# A nanobody against a Prevotellaceae D-Ala-D-Ala carboxypeptidase family metallohydrolase

Target sequence: MLIAGYRSPQLNRKVGGAANSNHLTGCAVDIRTSGYEQAIVYAAILINYAKESQQEFDELLIERNRYGAVWVHFAVRPKDNRHRVNFINA

Starting nanobody, numbered sequentially along the chain: QVQLQESGGGLVQAGGSLRLSCAASGRSVGIIFSGWFRQAPGKEREFVATVVRGSPIIVYADFVKGRFTLSRDNAKNMVYLQMNSLKPEDTAVYYCGALGAIGHGNTTHPTFYWGQGTQVTVSS

In silico complex, binder last:
């Protein structure tokens, strides 16, 4: 389930997003999950799809906040994609 | 079906070291993710370290700060976590987690497996 895409600079500051967030350019999505199990499955599917279709991506992050919510952040850029994969304990 | 078994936990003084092992057994499925997670009493399970098959990149949680090293032996279906400079806040049950790919067809959904956990206790 998609829970976030583009964020305006004002909304981005209100939710504590980084100033250069991929959400500000509309090139990122956050996908709600039921926990690490589902998030890792989603991440594996996205990595496999990108590899097989030769699609570039900038970030694939499994993020968790202090309340225990876990989501997948997937971002692409027009160029200079980093292929960054990480787990973030926020 | 894949079974995961952790070992190597125990009681250690702060500053000490432990080496955790995770053995995967069961039906032959491709393991495409292996990792370590931990859960302290009263807290949610949190990520520690992981590796994805076919990638040399190992991802660590920020709190690790170079103290832990994940390694693997694909021939033996083993994943290890070397834990150095242990602190009391590292006290937790450590779980091995793995994602197996099942072959093609209408039943081919990746399945995530947990081990039963191994207790790590770091005394001050």
């Amino acid at each position: 389930m998609l829970i976030a895409g583009y964020r305006s600079p004002q909304l981005n500051r209100k939710v504590g997003g980084a100033a250069n967030s991929n959400h500000l350019t509309g090139c990122a999505v956050d996908i709600r999950t039921s926990g690490y199990e589902q998030a890792i499955v989603y991440a594996a599917i996205l990595i496999n799809y990108a590899k097989e279709s030769q699609q570039e991506f900038d970030e694939l992050l499994i993020e968790r906040n202090r309340y225990g919510a876990v989501w997948v952040h997937f971002a692409v850029r027009p160029k200079d994609n980093r292929h960054r994969v990480n787990f973030i304990n926020a | 079906q894949v079974q995961l078994q952790e070992s190597g936990g125990g009681l250690v003084q702060a500053g000490g070291s432990l080496r955790l092992s995770c053995a995967a057994s069961g039906r032959s499925v491709g393991i495409i993710f292996s990792g370590w997670f931990r859960q302290a009493p009263g807290k949610e399970r949190e990520f520690v370290a992981t590796v994805v098959r076919g990638s040399p990149i190992i991802v660590y949680a920020d709190f690790v700060k170079g103290r832990f090293t994940l390694s693997r032996d694909n021939a033996k279906n083993m994943v290890y976590l070397q834990m150095n400079s242990l602190k009391p806040e590292d006290t937790a049950v450590y779980y091995c987690g793995a994602l197996g790919a099942i072959g093609h067809g209408n039943t081919t959904h990746p399945t995530f497996y947990w081990g039963q956990g191994t207790q790590v206790t770091v005394s001050s």

All structures and binding effects here are computed rather than measured, so they may be mistaken.

## Positions across the three CDRs

The first candidate carries F33V in CDR1, and predicted binding is weaker. Neither it nor the starting design settles into a reliable pose, so there are no contacts to explain the loss.

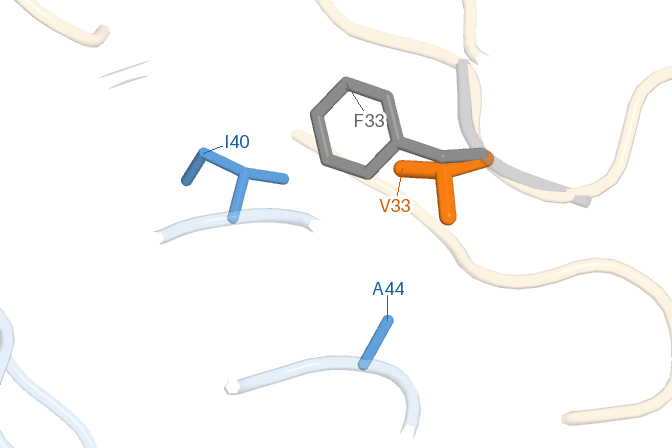
F33V near target I40 and A44, with the old binder laid onto the new pose, the old side chain gray, the new one orange and target residues blue. Here and below, any dashes link polar atoms that lie close in one sampled model; some don't hold up in repeat predictions, and the text doesn't count them.

F112Y, which adds a hydroxyl to a CDR3 ring, also underperforms in silico. The placement is again too uncertain to interpret, and the starting sequence remains the working design.

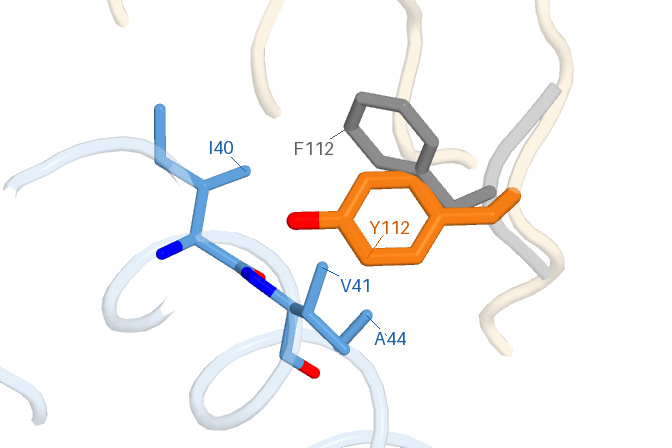
F112Y near target I40, V41 and A44, with the old binder laid onto the new pose.

V52F in CDR2 is predicted to strengthen binding, and it brings a well-defined pose. The new ring lies against target I40, A43, A44 and I47 on a helix, and reaches V85 on a strand. Alanines leave room on a helix surface, and phenylalanine plausibly covers this shallow hydrophobic patch as the shorter valine could not. This candidate becomes the working design.

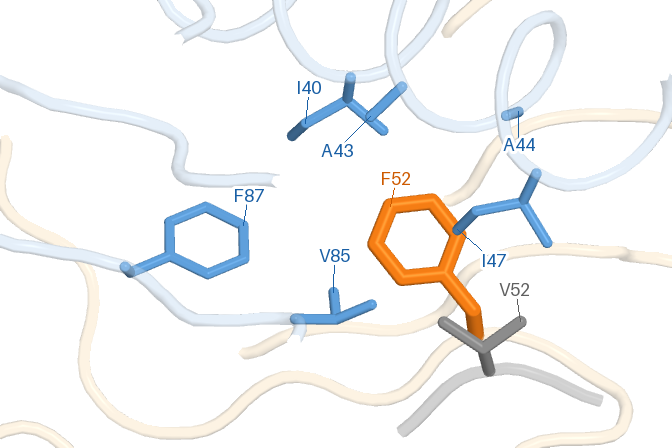
V52F with target I40, A43, A44, I47, V85 and F87.

F112I in CDR3 is predicted to be strongly deleterious. In the working design, binder F112 rests on target E37 and I40; with isoleucine, the complex has no dependable pose. Hydrophobicity alone seems insufficient here, perhaps because a branched side chain cannot reproduce the ring's reach and flat face.

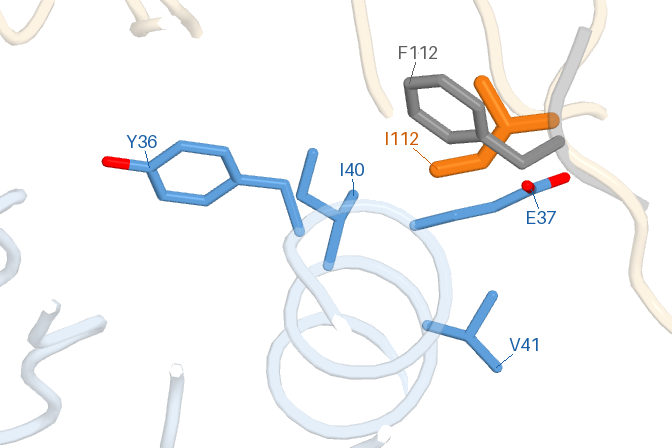
F112I with target Y36, E37, I40 and V41.

With T50R in CDR2, predicted binding is much weaker. Binder T50 sits against target F87, and the arginine variant cannot be placed with confidence. A long, charged side chain is probably hard to accommodate where a compact one meets that ring.

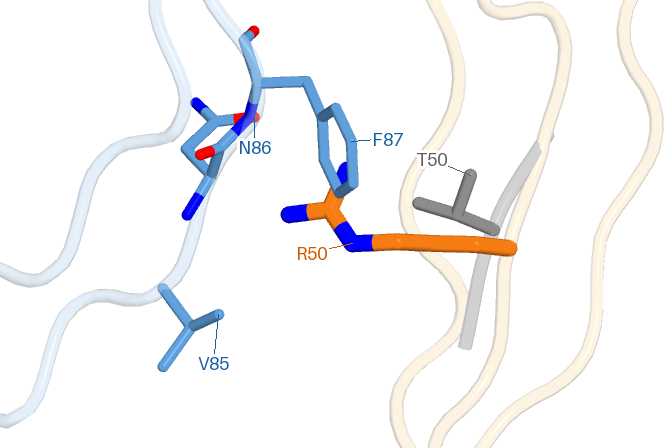
T50R near target V85, N86 and F87, with the variant laid onto the earlier design's pose.

The CDR3 pair P110A+F112L underperforms by a wide margin in silico. Binder P110 had touched target V41, next to the E37 and I40 under binder F112, and the pose now becomes uncertain. The result fits a need for phenylalanine at 112, but losing the proline's packing and backbone restraint could matter too.

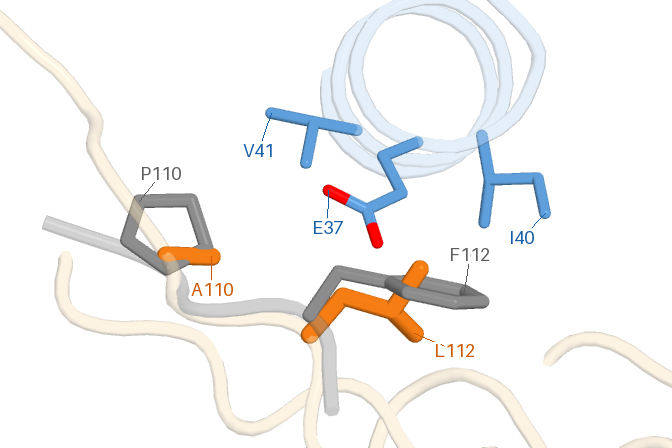
P110A+F112L with target E37, I40 and V41.

S28G+F33A, both in CDR1, is predicted to weaken binding sharply. Binder S28 has no consistent target contact, whereas F33 spans target I40 and F87, and the double variant loses the defined pose. Removing the ring is the more obvious suspect, although glycine could also loosen the loop.

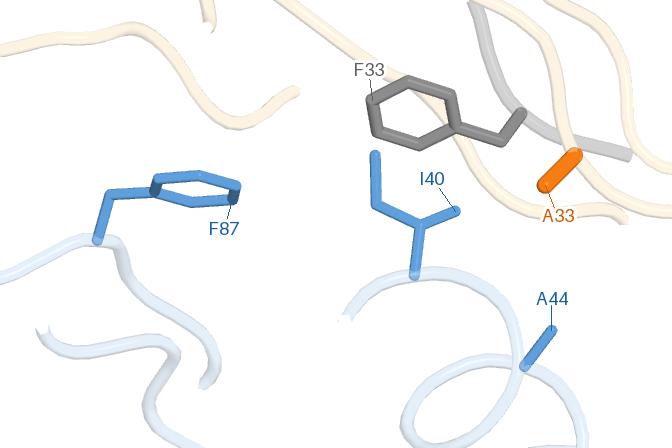
F33A with target I40, A44 and F87.

## The CDR2 strands and neighbouring side chains

F52Y gives weaker predicted binding. The tyrosine makes a hydrogen bond to the backbone of target I40, but the phenylalanine's packing across the helix and V85 is gone. Satisfying the hydroxyl apparently costs more in nonpolar contact than the bond returns, and the working design keeps F52.

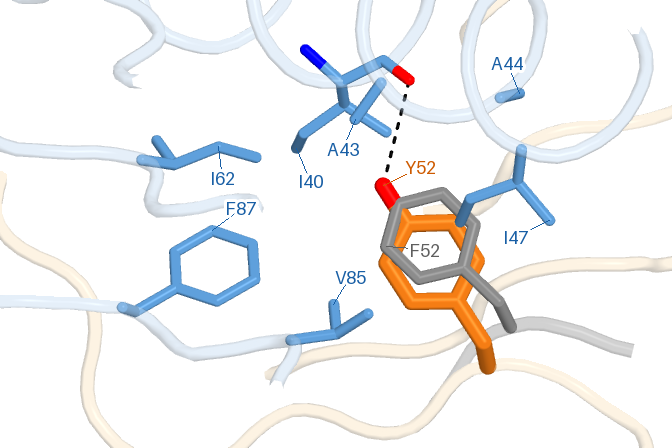
F52Y with target I40, A43, A44, I47, V85 and F87.

F33L+V59P, in CDR1 and CDR2, is predicted to be deleterious. Leucine keeps the contacts of binder F33 with target I40 and F87, while proline holds target N86 but loses the F87 contact that valine made. In the framework, binder F37 gains packing on target F87, and binder F47 gains a backbone hydrogen bond to target Y36. Meanwhile, binder F52 comes away from target I40, A43 and A44. That shift may be the real cost, though it cannot be assigned to either substitution.

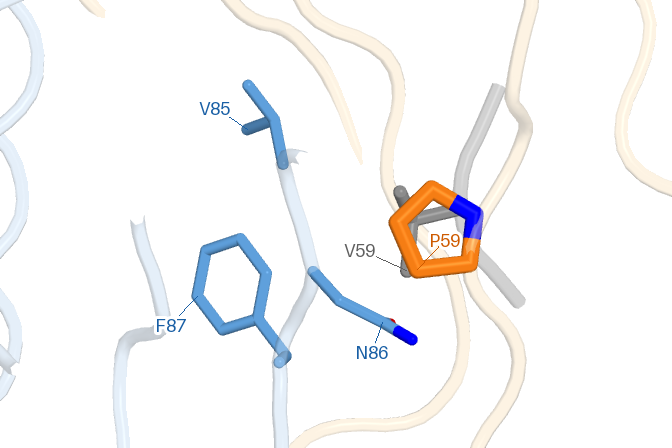
V59P with target V85, N86 and F87.

F33Y+L99Q, in CDR1 and CDR3, underperforms the working design in silico. Binder Y33 keeps target I40 but lets go of F87, and binder Q99 keeps target V41 but lets go of I40. New contacts from binder I32 to target A44, binder F37 to target I40 and binder V59 to target V85 evidently do not compensate. Both substitutions add polarity over a hydrophobic surface, and this candidate cannot separate their effects.

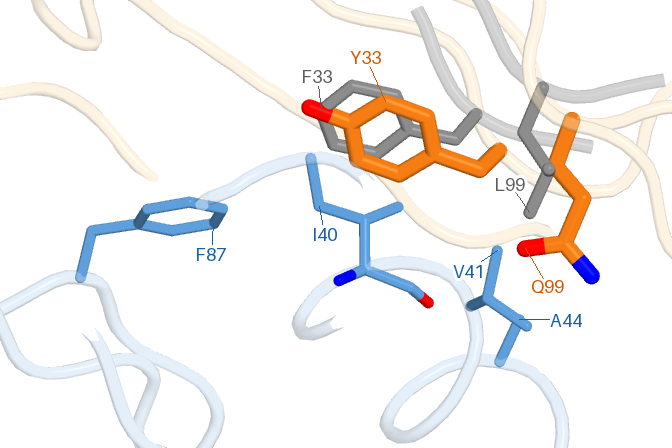
F33Y+L99Q with target I40, V41, A44 and F87.

F112Y, now on the V52F background, makes predicted binding far weaker. The phenylalanine's contacts with target E37 and I40 give way to an unresolved pose. Since isoleucine also fares poorly, the position seems to need both the ring's shape and its nonpolar tip.

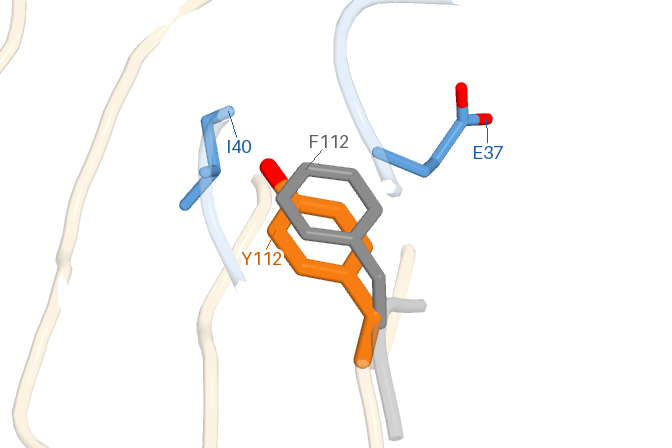
F112Y with target E37 and I40.

## The CDR2 turn and surrounding positions

G54V+S55E in CDR2 is predicted to be beneficial. Binder G54 only grazed target K51, whereas valine packs against both I47 and K51. Binder S55 had no lasting contact, and glutamate just brushes K51; the charges are complementary, but no salt bridge is seen. Binder I57 also gains target I47 and V85, and binder V59 gains V85, while F52 gives up target I40. Wider hydrophobic coverage of the helix and adjoining strand is a reasonable explanation, although neither substitution is tested alone. Both join the working design.

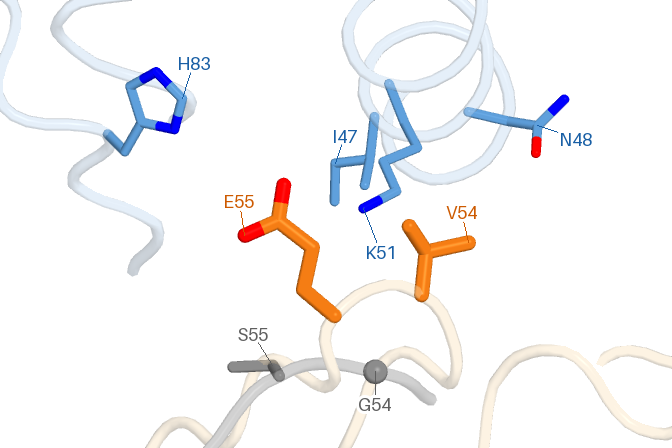
G54V+S55E with target I47, N48, K51 and H83.

On this background, F52Y is predicted to weaken binding substantially. Phenylalanine covered target A43, A44, I47 and V85, but tyrosine retains only I47. Binder V54 loses target I47 and K51, and binder F33 trades target F87 for A44, while binder L99 picks up target I40. As before, the hydroxyl appears to push the ring off its patch, this time disturbing the neighbouring turn as well.

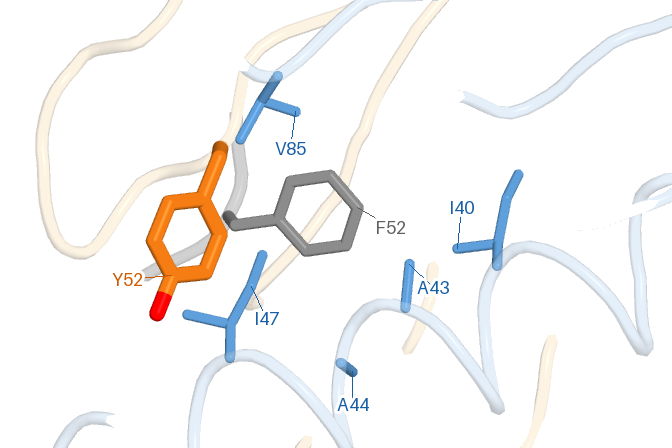
F52Y with target I40, A43, A44, I47 and V85.

V59W+F112Y, in CDR2 and CDR3, falls far short in silico. Binder V59 lay on target V85 and N86, and binder F112 on target E37 and I40, but the variant has no trustworthy pose. Tryptophan may be too bulky against the strand. However, F112Y has already been deleterious alone in the predictions, so this says little about position 59.

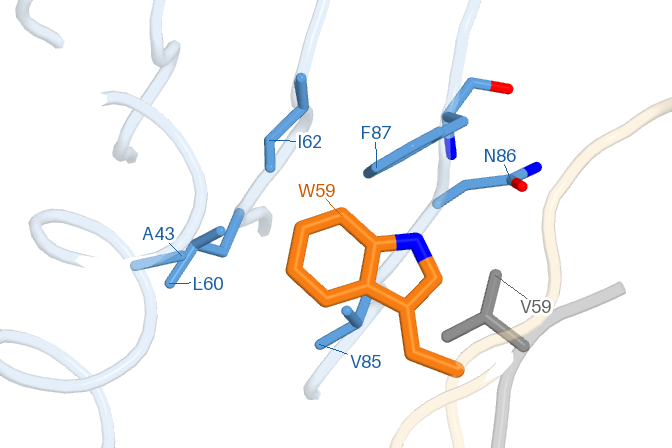
V59W with target A43, L60, I62, V85, N86 and F87.

## CDR1 beside the helix

F33Y on its own outperforms the working design in silico. The tyrosine stays on target I40 and loses F87, and binder F52 loses target V85. With no new hydrogen bond to the target, the contacts do not explain the gain. The result casts suspicion on L99Q in the earlier pair, though the CDR2 turn has changed since then. Y33 is carried forward.

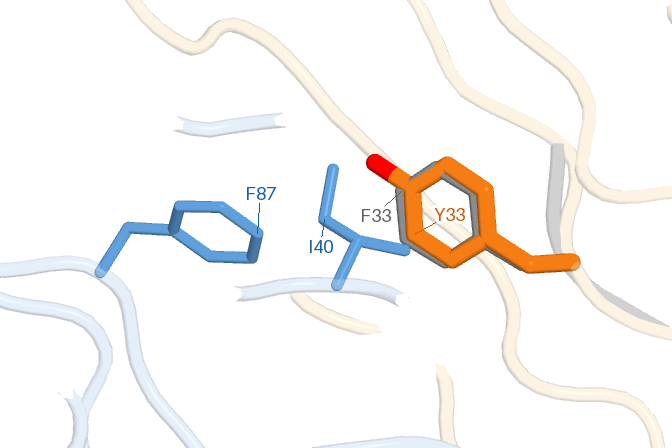
F33Y with target I40 and F87.

I32Y in CDR1 is predicted to be neutral. Isoleucine only skims target A44, and tyrosine lightly touches A44 and N48, while binder F52 regains target V85. This position probably lies at the rim, where a larger side chain buries little extra surface. The working design keeps I32.

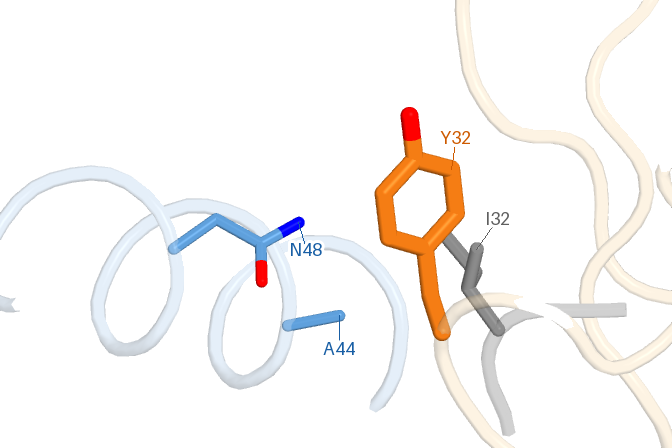
I32Y with target A44 and N48.

## What this target wants from a binder

The best design is V52F+G54V+S55E+F33Y, which has a confidently modelled interface and far stronger predicted binding than the start.

Final sequence: QVQLQESGGGLVQAGGSLRLSCAASGRSVGIIYSGWFRQAPGKEREFVATVFRVEPIIVYADFVKGRFTLSRDNAKNMVYLQMNSLKPEDTAVYYCGALGAIGHGNTTHPTFYWGQGTQVTVSS

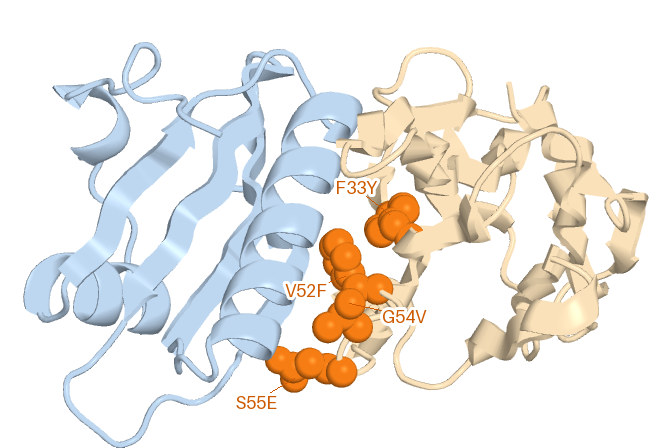
The final complex, with the target pale blue, the binder pale orange and the side chains that differ from the start as orange spheres.

The predictions favor hydrophobic coverage of the target helix from Y36 to K51, together with the strand at V85 to F87. The clearest preferences are for phenylalanine at binder 52, over target A43, A44 and I47, and at binder 112, over target E37 and I40. Tyrosine underperforms in silico at both, as does isoleucine at 112. Binder 33, on target I40, also appears to suit a ring, but here tyrosine is preferred in the final background.

Around these rings, the modelled interface uses modest side chains: binder T50 on target F87, V54 on target I47 and K51, I57 on target I47 and V85, V59 on target V85 and N86, and L99 on target V41. The predictions favor V54 and E55 as a pair and argue against arginine at 50. The evidence against replacing binder V59, L99 or P110 is less secure, because each changes only alongside another substitution.

The framework also takes part, although none of its positions is varied. Binder F37 lies on target Y36 and I40, binder F47 rests on target F87, and binder W114 packs against and hydrogen-bonds to target E37. Target R64 forms a salt bridge with binder E44 and a backbone hydrogen bond with binder R45. Overall, the predictions favor keeping these contacts, extending coverage at the CDR2 turn, and avoiding any substitution that lifts F52 off the helix, even one that gains a hydrogen bond.